Client: How does a binder grip a surface where greasy side chains lie among acidic ones? That is the problem at this site on an acyl carrier protein from Bacillaceae, and I have a 92-residue minibinder to start from.

Target: MITKELSLEVVTDTVLNILKEEACLDSINVNDTLKNLDIDSLTFAEVLSNLEDTLDVEIELDDSLFKQSDLSVEDFIDAVYKGINQ

Starting binder: SKSSEEIFKEVWAKEAQKVMKYLLKLTKGLPREEQKEYFKIYEELIDEYKEEAKEEVKKGDKLSKEEIEKIVMKYMMMIGLILLKLVKENNQ

Predicted complex (target, then binder):
Amino acid sequence: MITKELSLEVVTDTVLNILKEEACLDSINVNDTLKNLDIDSLTFAEVLSNLEDTLDVEIELDDSLFKQSDLSVEDFIDAVYKGINQ
Amino acid sequence: SKSSEEIFKEVWAKEAQKVMKYLLKLTKGLPREEQKEYFKIYEELIDEYKEEAKEEVKKGDKLSKEEIEKIVMKYMMMIGLILLKLVKENNQ
Repeated sequence: MITKELSLEVVTDTVLNILKEEACLDSINVNDTLKNLDIDSLTFAEVLSNLEDTLDVEIELDDSLFKQSDLSVEDFIDAVYKGINQ
Repeated sequence: SKSSEEIFKEVWAKEAQKVMKYLLKLTKGLPREEQKEYFKIYEELIDEYKEEAKEEVKKGDKLSKEEIEKIVMKYMMMIGLILLKLVKENNQ
């Protein structure tokens, strides 16, 4: 009852919505890379902050994650899901 | 049990995120292109000092978690102060 176990589906939907909003995108393919979506470090920080606020959790990510040039949206979603402290 | 390298990576990432959130608050309301420049500087500082901190942890050999945390906090304080000084000097 007290566990706030967020499903991968909820995390996925939330990440996609926030990415679209913060990066001003109409749509996102989960296979797109963050680099190809032109997400810079400021936008990444804003996305992460909004994710923590929206999901009401702390999300621990590797600090080098953003620098992976081949990091896809799907990879980012998986990293967020694994990084949630429940 | 976790190695000193694993402990360092975890502590570094957690504390770097706190500095990132601090920078967001510190730069709130500034022109977006200016904010972008501060975040580029943040990235460079994090990268550069991570290597120095990592070497300090390696030289210490078998440091406790508390000792690793003190090393990380030292570098995070330096990074935070550099960012604060830059933002204040250019906007106040």

Consultant: It has to cover the nonpolar groups without burying charges that have no partner. Every structure and outcome I describe is a computed prediction, with no assay behind it. The binder's first helix lies against the target's A45, L48, E52 and the stretch from I59 to D62. Its second meets target residues D40 to E46, plus D63 and K67. Each mutant is compared with the parent, the best design so far.

Client: What happens with F39G and E43F, both in the second helix?

Consultant: Predicted affinity falls steeply, and no reliable complex emerges. In the parent, F39 covers the target's S41, L42 and A45, while E43 pairs with target K67. Glycine removes the ring and tends to loosen helices, and phenylalanine cannot form the salt bridge. Either could matter.

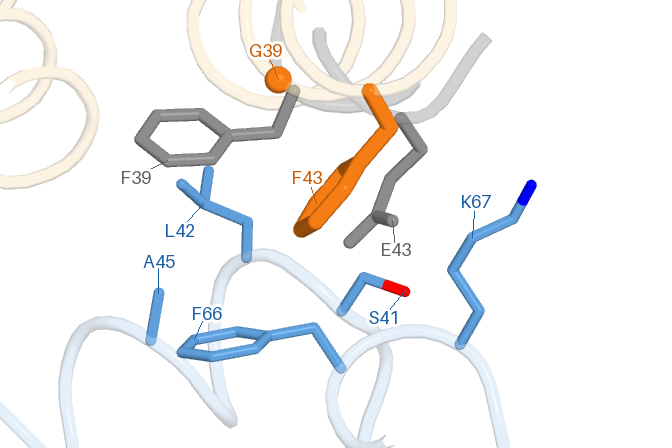
Binder mutations F39G and E43F by target S41, L42, A45, F66 and K67, with old side chains gray, new ones orange and target residues blue. Only one of the repeated predictions is pictured each time, with dashes for its possible hydrogen bonds; the description keeps to bonds found in a majority of the models.

Client: And R32L with E43H?

Consultant: There is a large fall in predicted affinity, with the binder's position left uncertain. R32, in the second helix, rests on target L42, hydrogen-bonds to T43 and pairs with E46. Leucine can make neither polar interaction, and histidine lacks the negative charge that E43 offers target K67.

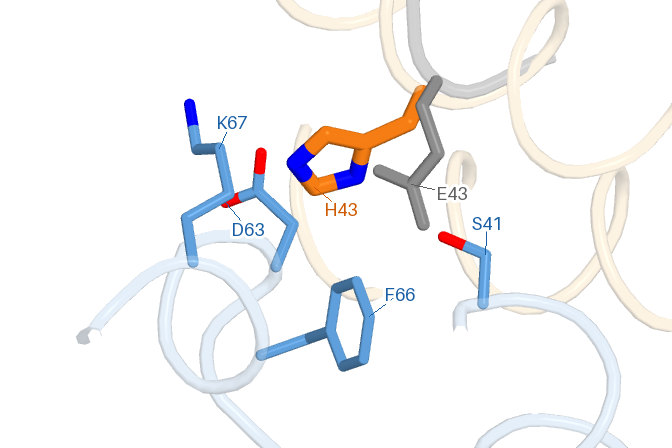
Binder mutation E43H near target S41, D63, F66 and K67.

Client: Suppose R32W comes with K36E.

Consultant: Predicted affinity falls far below the parent's, and there is no trustworthy structure to inspect. K36, a turn along from R32, normally pairs with target D40. The mutations remove both positive charges and put an acid opposite an acid, so repulsion is plausible.

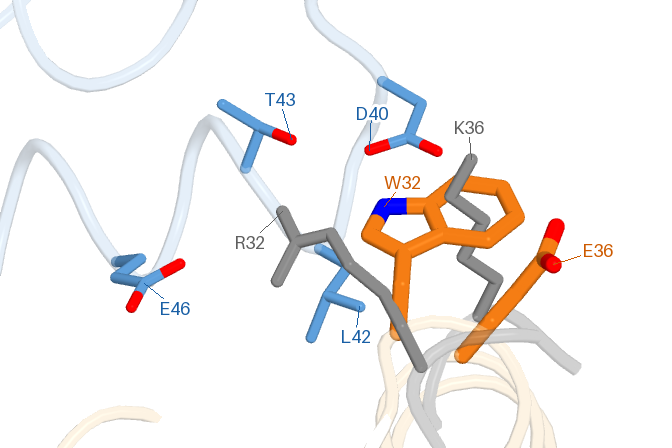
Binder mutations R32W and K36E with target D40, L42, T43 and E46.

Client: What about M20W and K36W?

Consultant: They bring a sharp fall in predicted affinity, with no settled binding mode. M20, in the first helix, fits against target A45 and L48. A rigid indole may crowd that space, while tryptophan at 36 gives up the salt bridge to target D40.

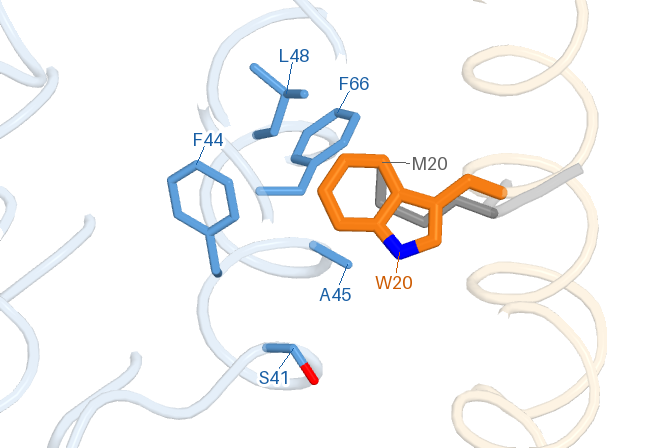
Binder mutation M20W among target S41, F44, A45, L48 and F66.

Client: How do A13L and F39M fare?

Consultant: Predicted affinity falls heavily, and the complex is again uncertain. A13 of the first helix sits against target D62, perhaps too closely for leucine. Methionine keeps position 39 nonpolar but lacks the flat face that covers target L42 and A45. I cannot separate the effects.

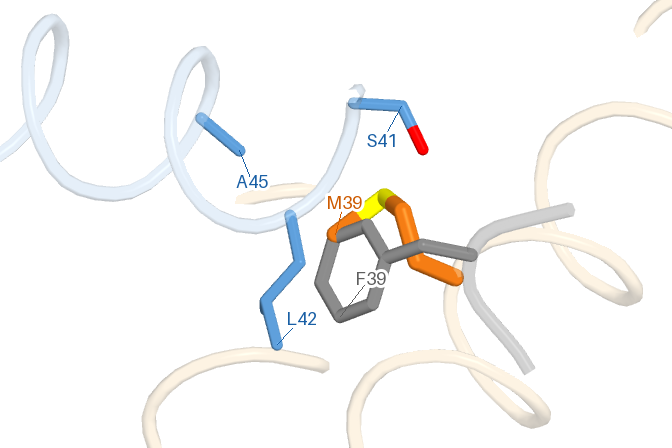
Binder mutation F39M beside target S41, L42 and A45.

Client: Further along the second helix, what do D47S and K50V do?

Consultant: Predicted affinity holds about level, so the parent stays. The salt bridges from D47 to target K67 and from K50 to target D63 both vanish. Binder W12, A13 and A16 gain contact with target F66, while M20 loses target L48 and L24 loses target A45. Those bridges seem dispensable, or the new packing offsets their loss.

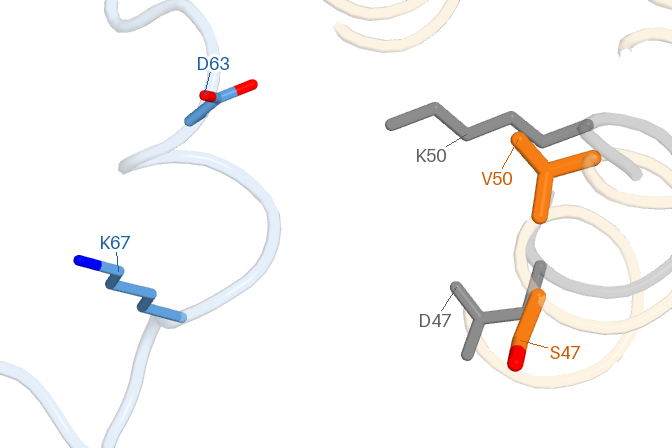
Binder mutations D47S and K50V opposite target D63 and K67.

Client: Take Q17K with Q35F.

Consultant: The fall in predicted affinity is severe, with no dependable placement. Q17, in the first helix, hydrogen-bonds to the target backbone at I59 and L61. Its amide can donate and accept hydrogen bonds, whereas lysine's side chain only donates. Phenylalanine may also be too bulky where Q35, in the second helix, meets target L42.

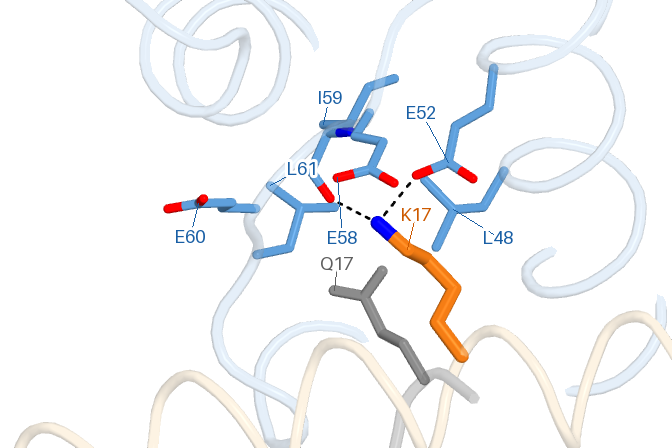
Binder mutation Q17K near target L48, E52 and E58 to L61.

Client: And Q35A with K50Y?

Consultant: Predicted affinity rises, and this mutant becomes the parent. Alanine still touches target L42, so a methyl group may suffice there, and it favors a helix. Y50 gives up the bridge to target D63 without finding a lasting partner, and binder D47 lets go of target K67. The contacts alone do not explain the gain.

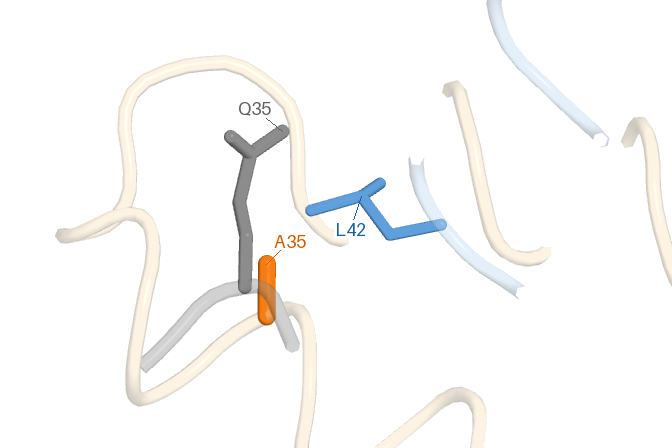
Binder mutation Q35A next to target L42.

Client: What comes of R32M and Y42H?

Consultant: Predicted affinity falls a long way, and no convincing complex forms. Methionine cannot reproduce arginine's polar bonds to target T43 and E46. Binder Y42, in the second helix, has no persistent target contact, which makes R32M the likelier cause, though histidine could disturb the binder itself.

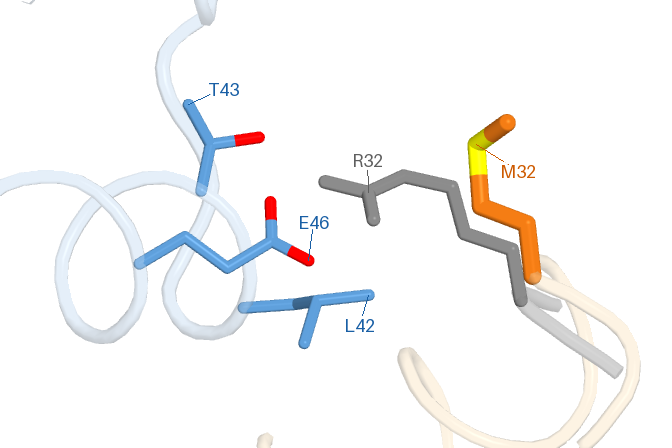
Binder mutation R32M facing target L42, T43 and E46.

Client: How about K21R and F39Y?

Consultant: Together they make predicted affinity fall sharply, leaving the binding mode unresolved. K21, in the first helix, pairs with target E52, and arginine keeps that charge. Tyrosine adds a hydroxyl to the ring lying over target S41, L42 and A45, where it may lack room or a partner.

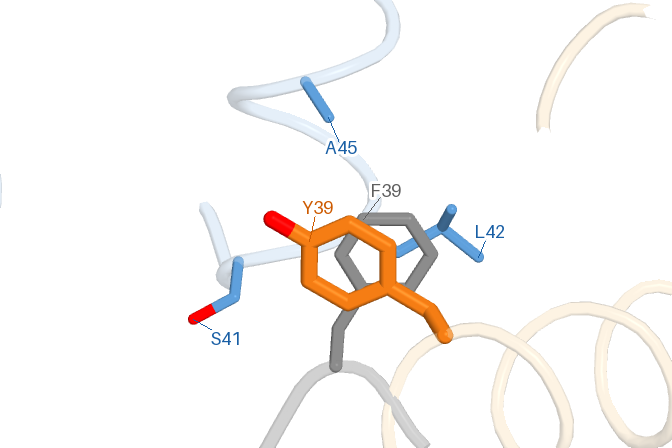
Binder mutation F39Y against target S41, L42 and A45.

Client: What is the effect of K36R with E43D?

Consultant: A rise in predicted affinity, so both carry forward. R36 keeps the salt bridge to target D40 and now also rests against that residue, perhaps because a broad guanidinium suits a carboxylate. D43 retains the hydrogen bond that E43 makes to target S41 in the parent. Binder Q17 gains packing against target L61 but loses its bond to I59. Neither mutation can take sole credit.

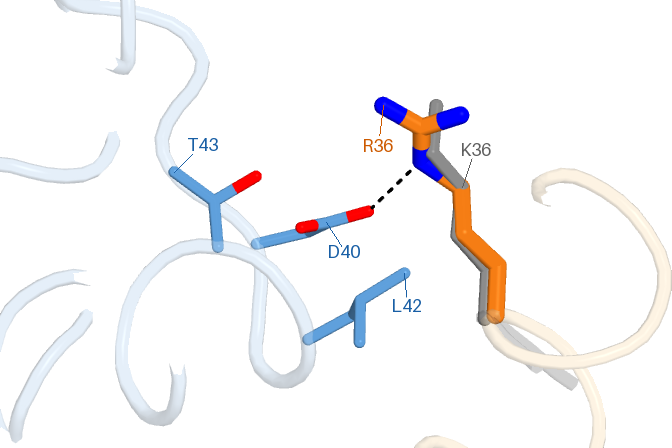
Binder mutation K36R with target D40, L42 and T43.

Client: And A13L with L24P, both in the first helix?

Consultant: Predicted affinity falls drastically, without a credible complex. A13 now nestles against target D62 and F66, where leucine may clash. L24 touches target A45 and E46, and proline would shorten that reach and probably distort the helix.

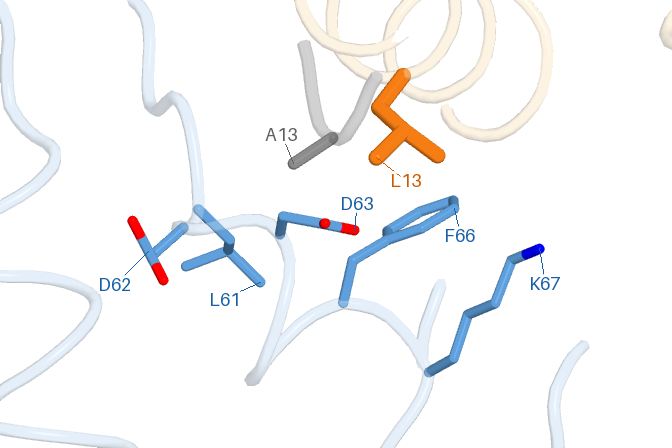
Binder mutation A13L near target L61, D62, D63, F66 and K67.

Client: What if K21R is paired with Y42F?

Consultant: Predicted affinity is essentially unchanged, and neither is kept. R21 maintains the bridge to target E52 and adds a hydrogen bond to the I59 backbone. Binder Y42 only grazes target S41, and phenylalanine loses even that. Since K21R is tolerated here, F39Y looks the more likely cause of the earlier fall.

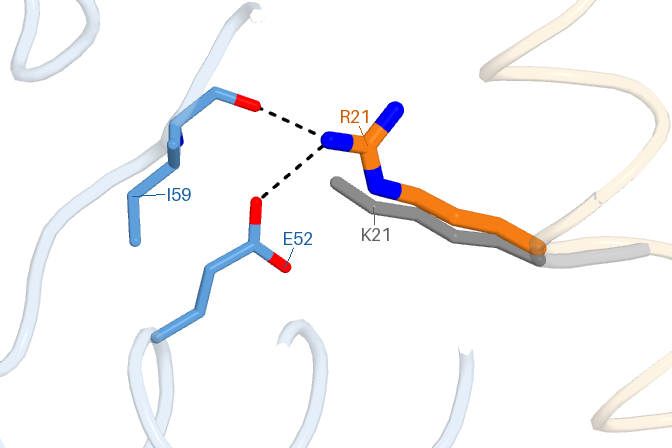
Binder mutation K21R by target E52 and I59.

Client: What do K9V and Q17K give?

Consultant: A fall in predicted affinity. K17 forms salt bridges with target E52 and E58 and bonds to the I59 backbone, but abandons glutamine's hold on L61 and L65. Earlier in that helix, K9's contact with target D63 gives way to valine brushing D62, and binder M20 also loses target F44. The new charge pairs apparently fail to repay these losses.

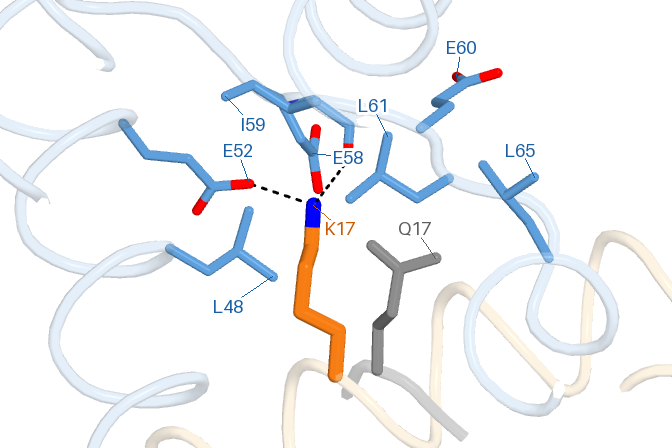
Binder mutation Q17K with target L48, E52, E58 to L61 and L65.

Client: Consider Y42F with D43P.

Consultant: Predicted affinity rises, giving a new parent. Neither new residue holds steadily to the target, and the hydrogen bond from D43 to target S41 disappears. Binder Q17 trades packing on target L61 for L48 and regains its bond to the I59 backbone. Y42F made little difference alongside K21R, so I suspect the proline, which may reshape the second helix. That remains an inference.

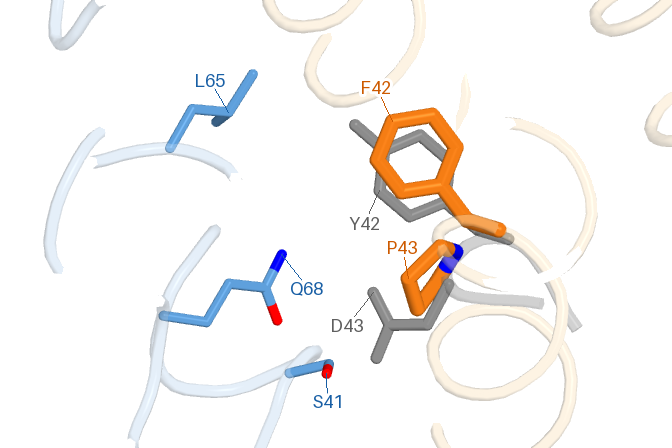
Binder mutations Y42F and D43P near target S41, L65 and Q68.

Client: And Q17K with P43D?

Consultant: Here predicted affinity falls, so the parent stands. D43 restores the bond to target S41, and K17 pairs with target E52 and E58 while losing L65 and the L61 backbone. Binder M20 shifts from target L65 to L48, W12 leaves target F66, and L24 leaves target E46. The added polar contacts seem not to compensate.

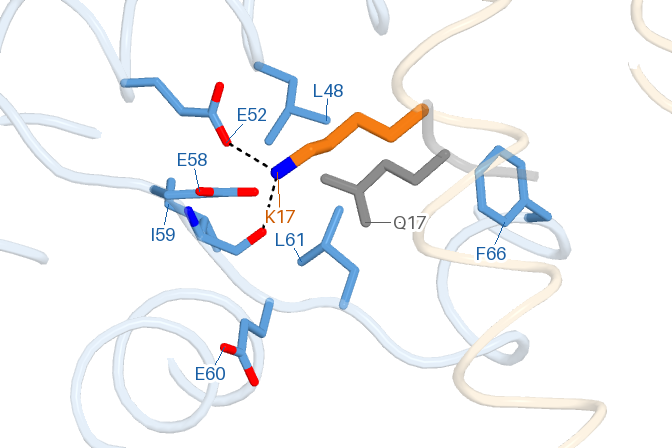
Binder mutation Q17K amid target L48, E52, E58 to L61 and F66.

Client: What about A13V with Q17K?

Consultant: Predicted affinity falls by a wide margin. Valine keeps target D62 and F66 and also reaches D63, while K17 pairs with target E52 and again loses L61 and L65. Binder W12 and I46 come off target F66 and M20 off L65, although binder F42 meets F66 and D47 pairs with K67 again. The branched valine may wedge the first helix out of place, compounding the loss of glutamine.

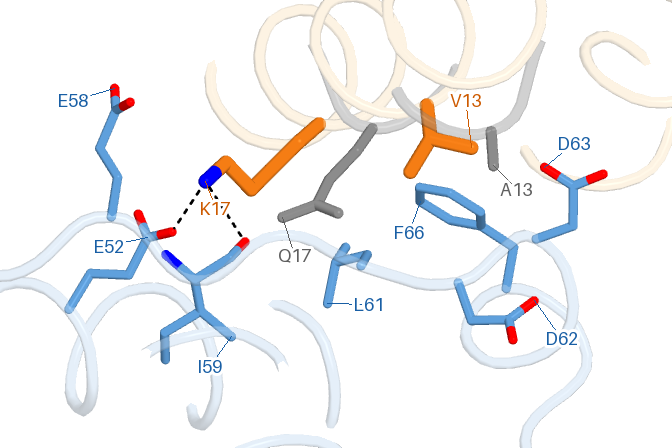
Binder mutations A13V and Q17K with target E52, E58, I59, L61, D62, D63 and F66.

Client: Which design comes out best overall?

Consultant: The one carrying Q35A, K36R, Y42F, E43P and K50Y. Its predicted affinity is far above the starting binder's, and its interface is modelled with confidence.

Final binder: SKSSEEIFKEVWAKEAQKVMKYLLKLTKGLPREEAREYFKIFPELIDEYYEEAKEEVKKGDKLSKEEIEKIVMKYMMMIGLILLKLVKENNQ

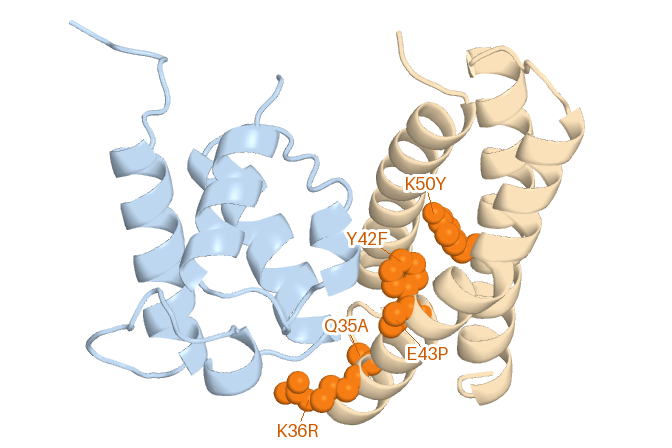
The final complex, with the target pale blue, the binder pale orange and side chains that differ from the start as orange spheres.

Client: So what does this target want from a binder?

Consultant: The predictions favor close nonpolar packing bordered by well-placed positive charges, though the mutations come in pairs and individual roles are inferred. Binder F39 and a small A35 cover target L42, M20 and L24 meet target A45, and W12, A13, A16 and I46 gather around target F66. Around them, R32 pairs with target E46, R36 with D40, and lysine or arginine at 21 with E52. Glutamine is favored at 17, where it bonds to the target backbone at I59 and L61. Proline is accommodated at 43, and the salt bridges from 43, 47 and 50 appear expendable.

The predictions argue against lysine at 17, extra bulk at 13, 20 or 35, proline at 24, removing the positive charge at 32 or 36, and replacing F39, even with tyrosine. On this acidic target, an added salt bridge does not appear to make up for lost backbone hydrogen bonding and snug packing.